# Minibinder substitutions against the ketol-acid reductoisomerase Rossmann domain

The target is the N-terminal Rossmann domain of ketol-acid reductoisomerase (NADP(+)), or KARI, from Methanosphaerula palustris.

Target sequence: IKKYYESDADLAAVQGKQIAVIGYGSQGRGQALNLRDSGLSVIIGLRPGRSFQQASEDGFEVFPVADAVKKADIIQILLPDESQGAVYKTEIRPYLADKKCLMFSHGFNIHYGQIVPPPNVDVVMVAPKGPGHMVRRTFEEGKGVPALIAIEQDYTGDAQAIALGYAKGIGATRAVVFET

Starting binder sequence: MKLEEKRKFYDELKAEMKEYVEYLYKEVRNNPHSPNSPKKLKKTEELEKDMDEYLEEMKKELEEEYKKEKQ

This is the structural model for those sequences.
């Protein structure tokens, strides 16, 4: 299978783009912190709750989900599986304008039809294979957690470069990225 | 990271990789008549092999670190 490392990915593919991380559990926090430390622009999309305070204390701008999606070029969905479909349909899908990139860390919802993207966006998976606190901790040590990428829909022609650039931003290319 | 923590991380990584591979095998088994099933099966087997190779290298590094700590 195809494998990628540091020299195969370029942060320029995601530099200058607004990234929204939707959800701020362990994985969302780990990815968001790493992306920001990589020099990328990151906002957090959340529904009201305890994670709102944690994200703010970590220094991120935090918005309701719909508002974060409206502002973003890249939308990484890191919500619990049971809420992804409902939040997607009501707070994400209506705001997926032309050329945005919809990103997810698990293929389940797309393959079972719960997340149906419009045809005019990129759709990729970038999925670290490890707990979110290790995504953060290995990054701080100059290492990374292996990740999977998949290109489900490439509207712009840039989807693979975006997936690899994002994976580099969270540190995965320091370990290995597998393309499935 | 301490050696004990590295071992726990290895176990977690191995579990998540195996879970994803089993998910992919389940998808193939649940769609036995799809014209894409043979290609998907081959890709899943290749991914499993490559993930197992990565895990084996990580395990070797942990074993070498354990030996150095005993010295």
């Amino acid at each position: 299978i195809k494998k990628y490392y540091e020299s195969d990915a370029d942060l320029a593919a995601v530099q200058g783009k607004q990234i929204a991380v939707i959800g701020y559990g362990s994985q969302g926090r780990g990815q968001a912190l790493n992306l920001r430390d990589s020099g990328l622009s990151v906002i957090i999309g959340l529904r009201p709750g305890r994670s709102f305070q944690q994200a703010s204390e970590d220094g991120f701008e935090v918005f309701p989900v719909a508002d974060a999606v409206k502002k973003a070029d890249i939308i990484q969905i890191l919500l619990p599986d049971e809420s992804q479909g409902a939040v997607y349909k009501t707070e994400i899908r209506p705001y997926l304008a032309d050329k945005k990139c919809l990103m997810f860390s698990h293929g389940f919802n797309i393959h079972y039809g719960q997340i149906v993207p419009p045809p005019n966006v990129d759709v990729v998976m970038v999925a670290p294979k490890g707990p979110g606190h290790m995504v953060r901790r290995t990054f701080e040590e100059g290492k990374g957690v292996p990740a999977l990428i998949a290109i489900e829909q490439d509207y712009t022609g840039d989807a693979q470069a975006i997936a690899l650039g994002y994976a580099k931003g969270i540190g995965a290319t320091r370990a290995v990225v597998f393309e499935t | 990271m301490k050696l004990e923590e590295k071992r726990k991380f290895y176990d977690e990584l191995k579990a998540e990789m195996k879970e994803y591979v089993e998910y992919l095998y389940k998808e193939v088994r649940n769609n036995p008549h799809s014209p894409n099933s043979p290609k998907k099966l081959k890709k899943t087997e290749e991914l499993e092999k490559d993930m197992d190779e990565y895990l084996e290298e990580m395990k070797k590094e942990l074993e070498e670190e354990y030996k150095k700590e005993k010295q």

Every structure and binding effect described here is a computational prediction rather than a measurement.

## D to R at position 50

The starting design is the first incumbent, the best design so far. Its D50, in the second helix, hydrogen bonds to the backbone of target I1 and lies against I1 and F178. With arginine here, the mutant comes out far behind in the prediction.

The model cannot place it reliably, so no new contacts can be read. Arginine may be too long for the site, and its positive charge may be unwelcome near target K3.

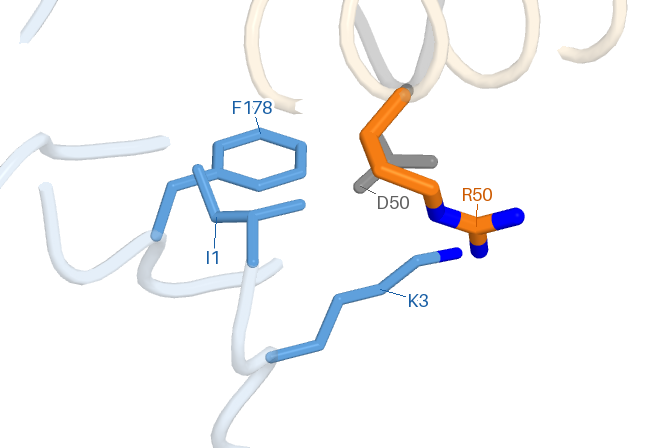
D to R at binder position 50 near target I1, K3 and F178, with the old side chain in gray, the new one in orange and target residues in blue. The close-ups each come from a single predicted structure, whose polar contacts are dashed; the text follows the consensus of the predictions, so the two can differ.

## E to I at position 16 and Y to F at position 54

Binder E16, in the first helix, rests on target K129 and G130 and hydrogen bonds to the G130 backbone. Y54, in the second helix, covers target P146 and V176. Together, the substitutions make a much poorer predicted binder.

No dependable pose emerges. Isoleucine cannot form the hydrogen bond and branches close to the backbone, while phenylalanine keeps the ring but drops the hydroxyl. Either change could be responsible.

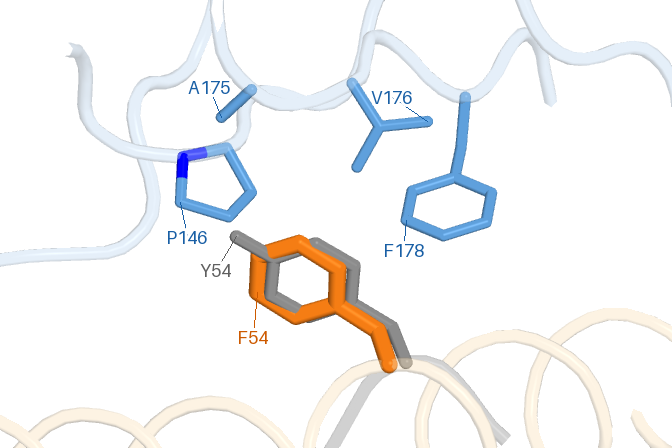
Y to F at binder position 54, with target P146, A175, V176 and F178.

## L to D at position 47

L47, in the binder's second helix, sits against a hydrophobic patch formed by target I1, L148 and F178. Replacing it with aspartate is expected to reduce affinity sharply.

The binding mode becomes uncertain. A carboxylate probably pays heavily for giving up water against these nonpolar side chains, and it cannot supply leucine's hydrophobic packing.

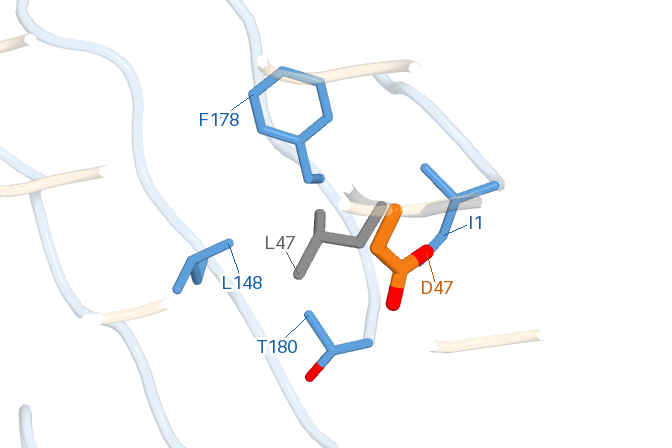
L to D at binder position 47, with the mutant laid onto the earlier design's pose beside target I1, L148, F178 and T180.

## Y to K at position 23

Binder Y23, in the first helix, only grazes target G107, F108 and H111. The predicted effect of lysine is negative.

K23 finds no consistent partner, and binder E12 loses its contact with target P131. Even a lightly engaged ring may help seat the helix in a way that a flexible, charged side chain does not.

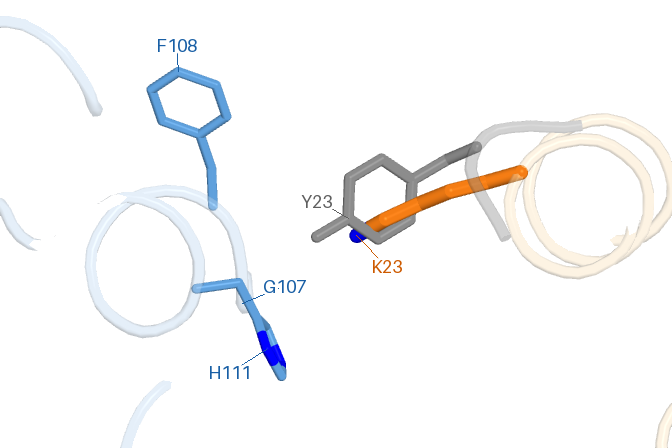
Y to K at binder position 23, with target G107, F108 and H111.

## E to D at position 5 and D to W at position 50

Near the start of the first helix, binder E5 forms a salt bridge with target R137. D50 contacts target F178 and I1, including the I1 backbone. This mutant falls far behind the incumbent in the prediction.

Its placement is too uncertain to interpret. The shorter aspartate may struggle to reach R137, and tryptophan may crowd position 50, as arginine perhaps does. The pair does not separate these explanations.

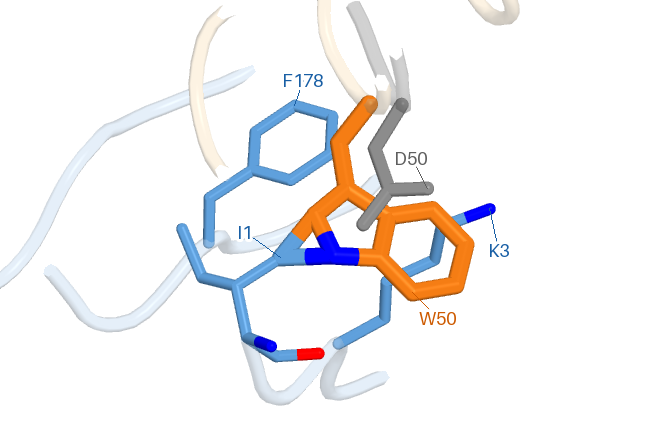
D to W at binder position 50, with target I1, K3 and F178.

## F to L at position 9 and E to V at position 16

The ring of binder F9, in the first helix, nestles among target M134, T138 and V145. E16 lies along target K129 and G130, with its hydrogen bond to the latter. The predicted effect of changing both is strongly negative.

Again the model settles on no trustworthy complex. Leucine may underfill the space left by the ring, and valine is both unable to make the hydrogen bond and less suited to a helix than glutamate.

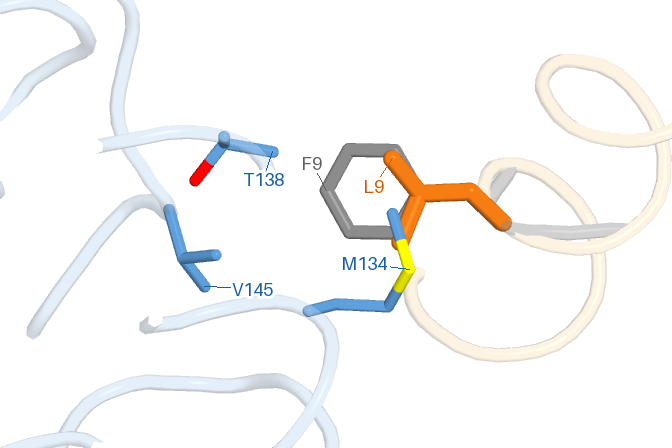
F to L at binder position 9, with the mutant laid onto the earlier design's pose beside target M134, T138 and V145.

## E to L at position 16 and M to L at position 51

This mutant replaces binder E16, the partner of target K129 and G130, along with M51, which meets target L148 and F178 from the second helix. It is a far poorer predicted binder.

There is no reliable pose to inspect. Leucine favors helices, so helix propensity is an unlikely explanation here. A branched hydrophobic group may fit badly against the target loop at position 16, or position 51 may need methionine's flexibility. Each substitution at 16 so far has a companion, so the cause remains open.

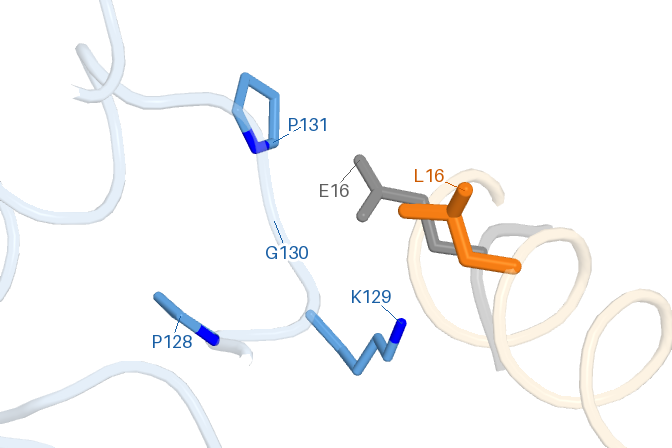
E to L at binder position 16, with target P128, K129, G130 and P131.

## E to Q at position 27

Late in the first helix, binder E27 hydrogen bonds to target Y112. Glutamine, which has a similar shape but no charge, is expected to enhance affinity. The mutant becomes the incumbent.

Q27 shows no persistent contact with the target in this model, so the contacts do not explain the gain. A neutral group may simply be easier to accommodate at this edge of the interface.

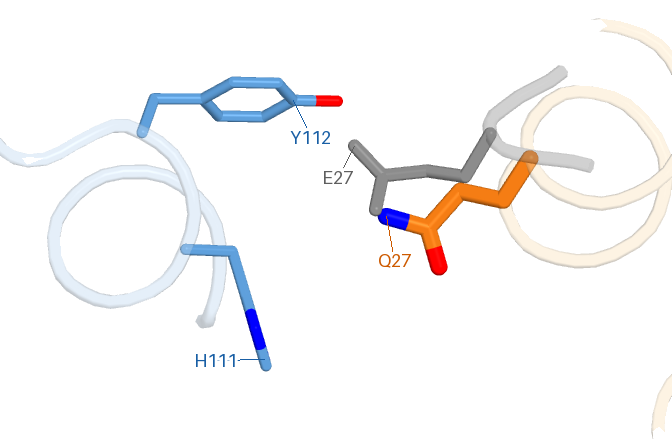
E to Q at binder position 27, with target H111 and Y112.

## E to A at position 16 and D to A at position 50

In the incumbent, E16 still contacts target K129 and G130, and D50 touches target I1, K3 and F178. Each also hydrogen bonds to target backbone, at G130 and I1 respectively. The double alanine mutant comes out ahead in the prediction, and both substitutions are carried forward.

A16 retains contact with K129, and A50 with F178. Both original hydrogen bonds disappear, but binder E46 now bonds to the I1 backbone. Small, helix-favoring side chains may let the binder settle without confining carboxylates at the interface. Neither substitution can be credited separately, but the original hydrogen bonds appear dispensable, which makes their loss a weak explanation for the earlier results.

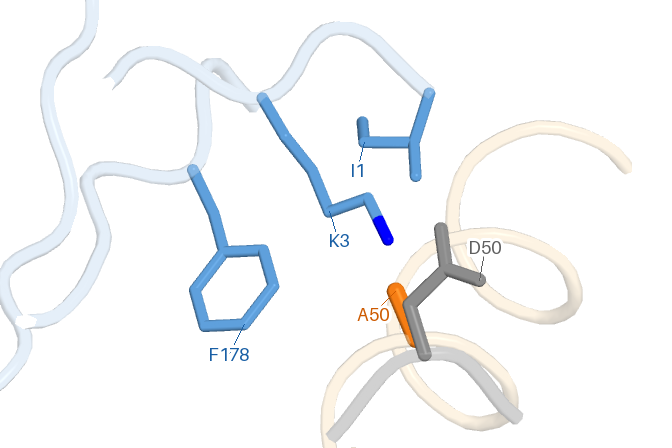
D to A at binder position 50, with target I1, K3 and F178.

## A to K at position 16

Binder A16 touches only target K129. With lysine in its place, predicted binding is essentially unchanged, and the incumbent keeps alanine.

K16 extends along target K129, G130 and P131. The added contact may be offset by placing a positive charge near K129. The position evidently has room for a long, unbranched side chain, so any difficulty with isoleucine, valine or leucine is more likely one of shape or polarity than of size.

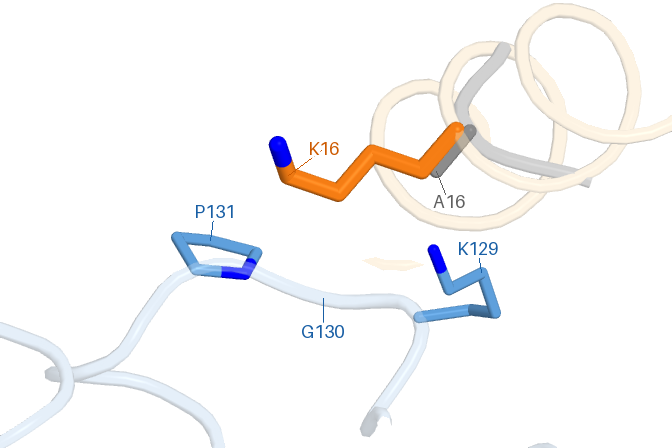
A to K at binder position 16, with target K129, G130 and P131.

## F to L at position 9

This time binder F9, which spans target M134, T138 and V145, is changed alone. The mutant is a poorer predicted binder than the incumbent.

L9 reaches only M134, and the hydrogen bond from binder E46 to target I1 is also lost. The broad ring probably fills this site better than leucine can. That suggests leucine accounts for some of the earlier loss alongside V16, although the background differs.

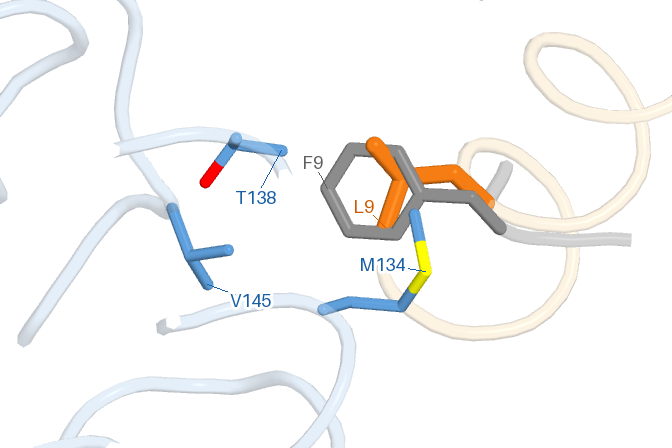
F to L at binder position 9, with target M134, T138 and V145.

## F to M at position 9 and E to L at position 46

Binder F9 bridges target M134, T138 and V145, while E46, in the second helix, hydrogen bonds to the backbone of target I1. A large reduction in affinity is expected from this pair.

M9, like leucine, keeps only M134, and L46 just brushes I1. Elsewhere, binder M1 lets go of target M134, and binder Y20 of target T180. Losing the ring and the hydrogen bond together plausibly loosens both helices, though the share of each is unknown.

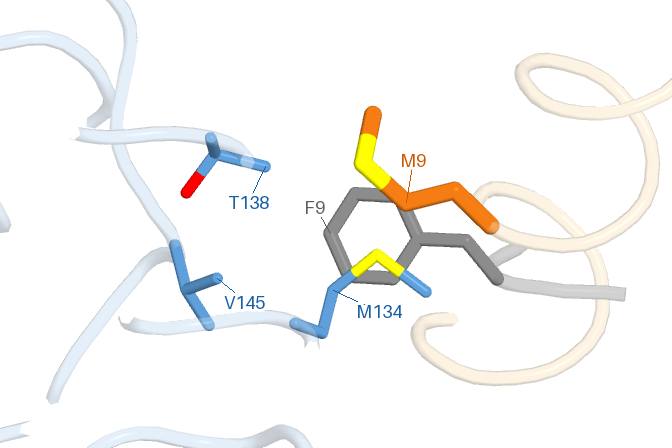
F to M at binder position 9, with target M134, T138 and V145.

## K to R at position 2

K2, in the binder's N-terminal loop, makes only marginal contact with target R137. The arginine mutant comes out about level in the prediction and is not adopted.

R2 has no lasting contact with the target. Swapping one positive side chain for another probably matters little at such a peripheral position.

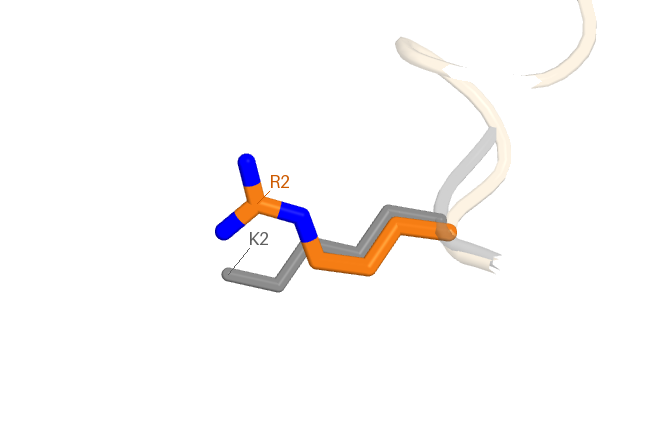
K to R at binder position 2, with no target residue close enough to be drawn.

## M to F at position 17 and Y to A at position 20

These residues lie about a turn apart on the binder's first helix. M17 leans on target K129 and P146, and Y20 on target M125, L148 and T180. The predicted effect is positive, and this mutant takes over as the incumbent.

F17 keeps methionine's partners and also reaches target F178, while A20 only skims K129 and L148. Binder Y23 now sits against target H111 and hydrogen bonds to it. Moving the aromatic bulk from 20 to 17 may fill the hydrophobic surface better and let the helix approach H111. The substitutions may depend on each other, as neither is tested alone.

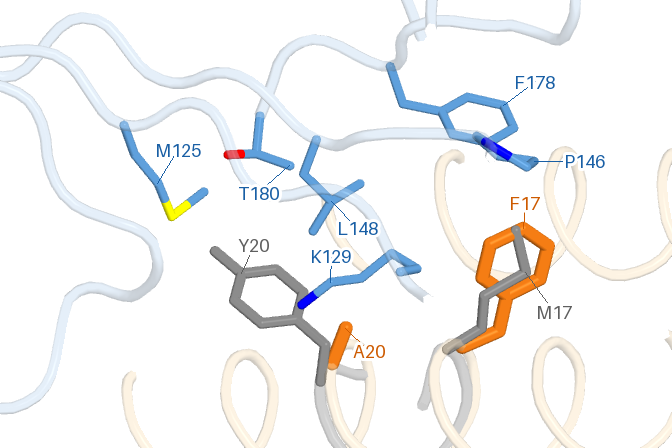
M to F at binder position 17 and Y to A at position 20, with target M125, K129, P146, L148, F178 and T180.

## L to F at position 13

One turn before F17, binder L13 also lies against target K129 and P146. Phenylalanine here leaves the mutant far behind in the prediction.

F13 has the same partners as leucine, but the rest of the interface shifts. Binder L47 gains target T180, while binder Y23 and E46 lose their hydrogen bonds and M51 parts from target F178. The site is probably already full, so a larger side chain displaces the binder.

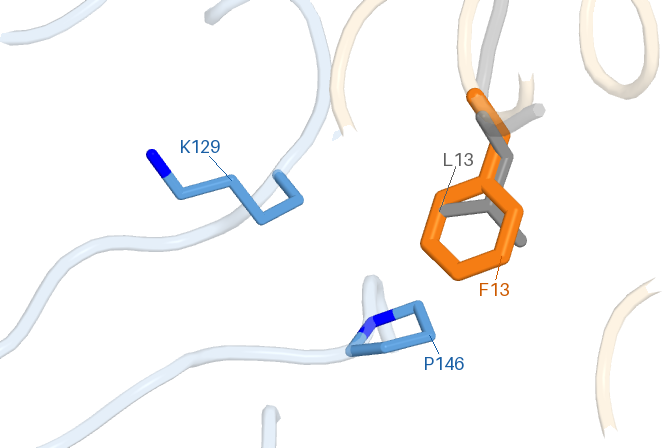
L to F at binder position 13, with target K129 and P146.

## A to P at position 20 and Y to F at position 23

Binder A20 lightly touches target K129 and L148, and Y23 both contacts and hydrogen bonds to target H111. The combination is expected to reduce affinity.

P20 sits more firmly against K129 and L148, and F23 meets H111 and Y112 without the hydrogen bond. Proline tends to distort a helix, and phenylalanine lacks tyrosine's hydroxyl. Either cost could outweigh the extra packing.

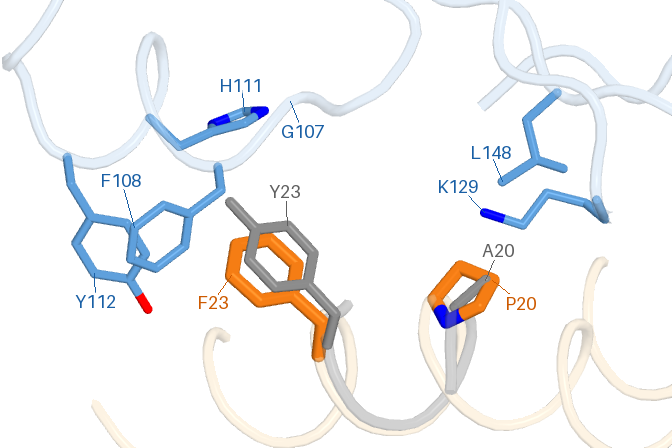
A to P at binder position 20 and Y to F at position 23, with target G107, F108, H111, Y112, K129 and L148.

## K to R at position 60

K60, in the binder's second helix, has no regular contact with the target. Arginine makes no appreciable difference to predicted binding, so the incumbent stands.

R60 stays clear of the target too, as might be expected of a conservative substitution outside the interface.

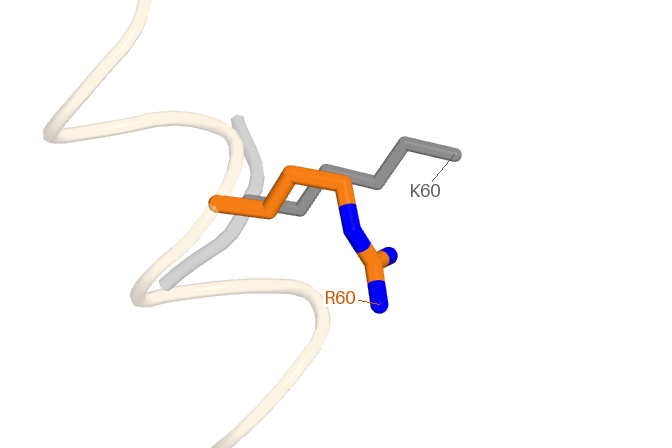
K to R at binder position 60, with no target residue near enough to be drawn.

## M to R at position 1 and A to L at position 50

Binder M1 rests against target M134 and E141 and makes a backbone hydrogen bond to E141. A50 touches target F178. Changing both yields a much poorer predicted binder.

R1 disengages from the target, while L50 contacts target I1, K3 and F178. The salt bridge from binder E5 to target R137 is lost, as are E12's contact with target P131 and Y23's hydrogen bond to target H111. Arginine may release the N-terminus, and leucine may wedge the second helix outward. Crowding would fit the other large residues tried at 50, but the blame cannot be divided here.

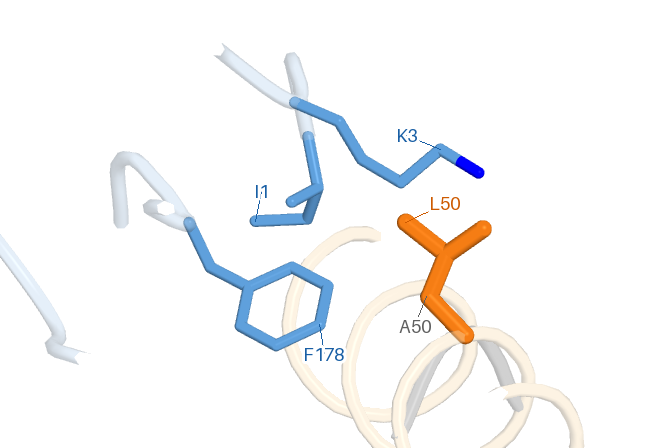
A to L at binder position 50, with target I1, K3 and F178.

## What the target wants from a binder

The best design overall is the incumbent established by the substitutions at 17 and 20. It carries E to A at position 16, M to F at position 17, Y to A at position 20, E to Q at position 27 and D to A at position 50. It is a far better predicted binder than the starting design, with a confidently modelled interface.

Final binder sequence: MKLEEKRKFYDELKAAFKEAVEYLYKQVRNNPHSPNSPKKLKKTEELEKAMDEYLEEMKKELEEEYKKEKQ

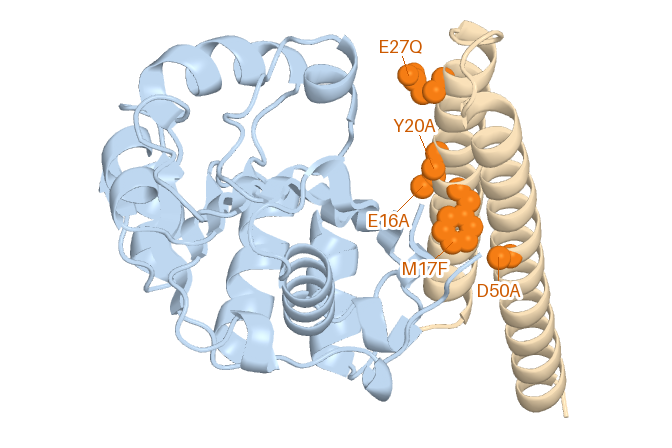
The whole final complex, with the target in pale blue, the binder in pale orange and the side chains that differ from the start as orange spheres.

The predictions favor a hydrophobic core of closely matched side chains. On the binder's first helix, that means phenylalanine at 9 against target M134, T138 and V145, leucine at 13 against K129 and P146, and phenylalanine at 17 reaching F178, paired with alanine at 20. On the second helix, binder L47 and M51 cover target L148 and F178, A50 fits beside F178, and Y54 lies over P146, A175 and V176.

Around this core, the favored design keeps binder M1 against target M134 and E141, and polar links from binder E5 to target R137, Y23 to H111, and E46 to the I1 backbone. Neutral glutamine is preferred over glutamate at binder position 27, and in the final model it does hydrogen bond to target Y112. Position 16 accepts alanine or lysine, and positions 2 and 60 accept lysine or arginine.

The predictions argue against aspartate at 47, a smaller side chain at 9, a ring at 13, lysine at 23 and arginine at 50. Other bulky residues at 50, branched hydrophobic residues at 16 and proline at 20 also look unfavorable, though that evidence comes only from paired substitutions.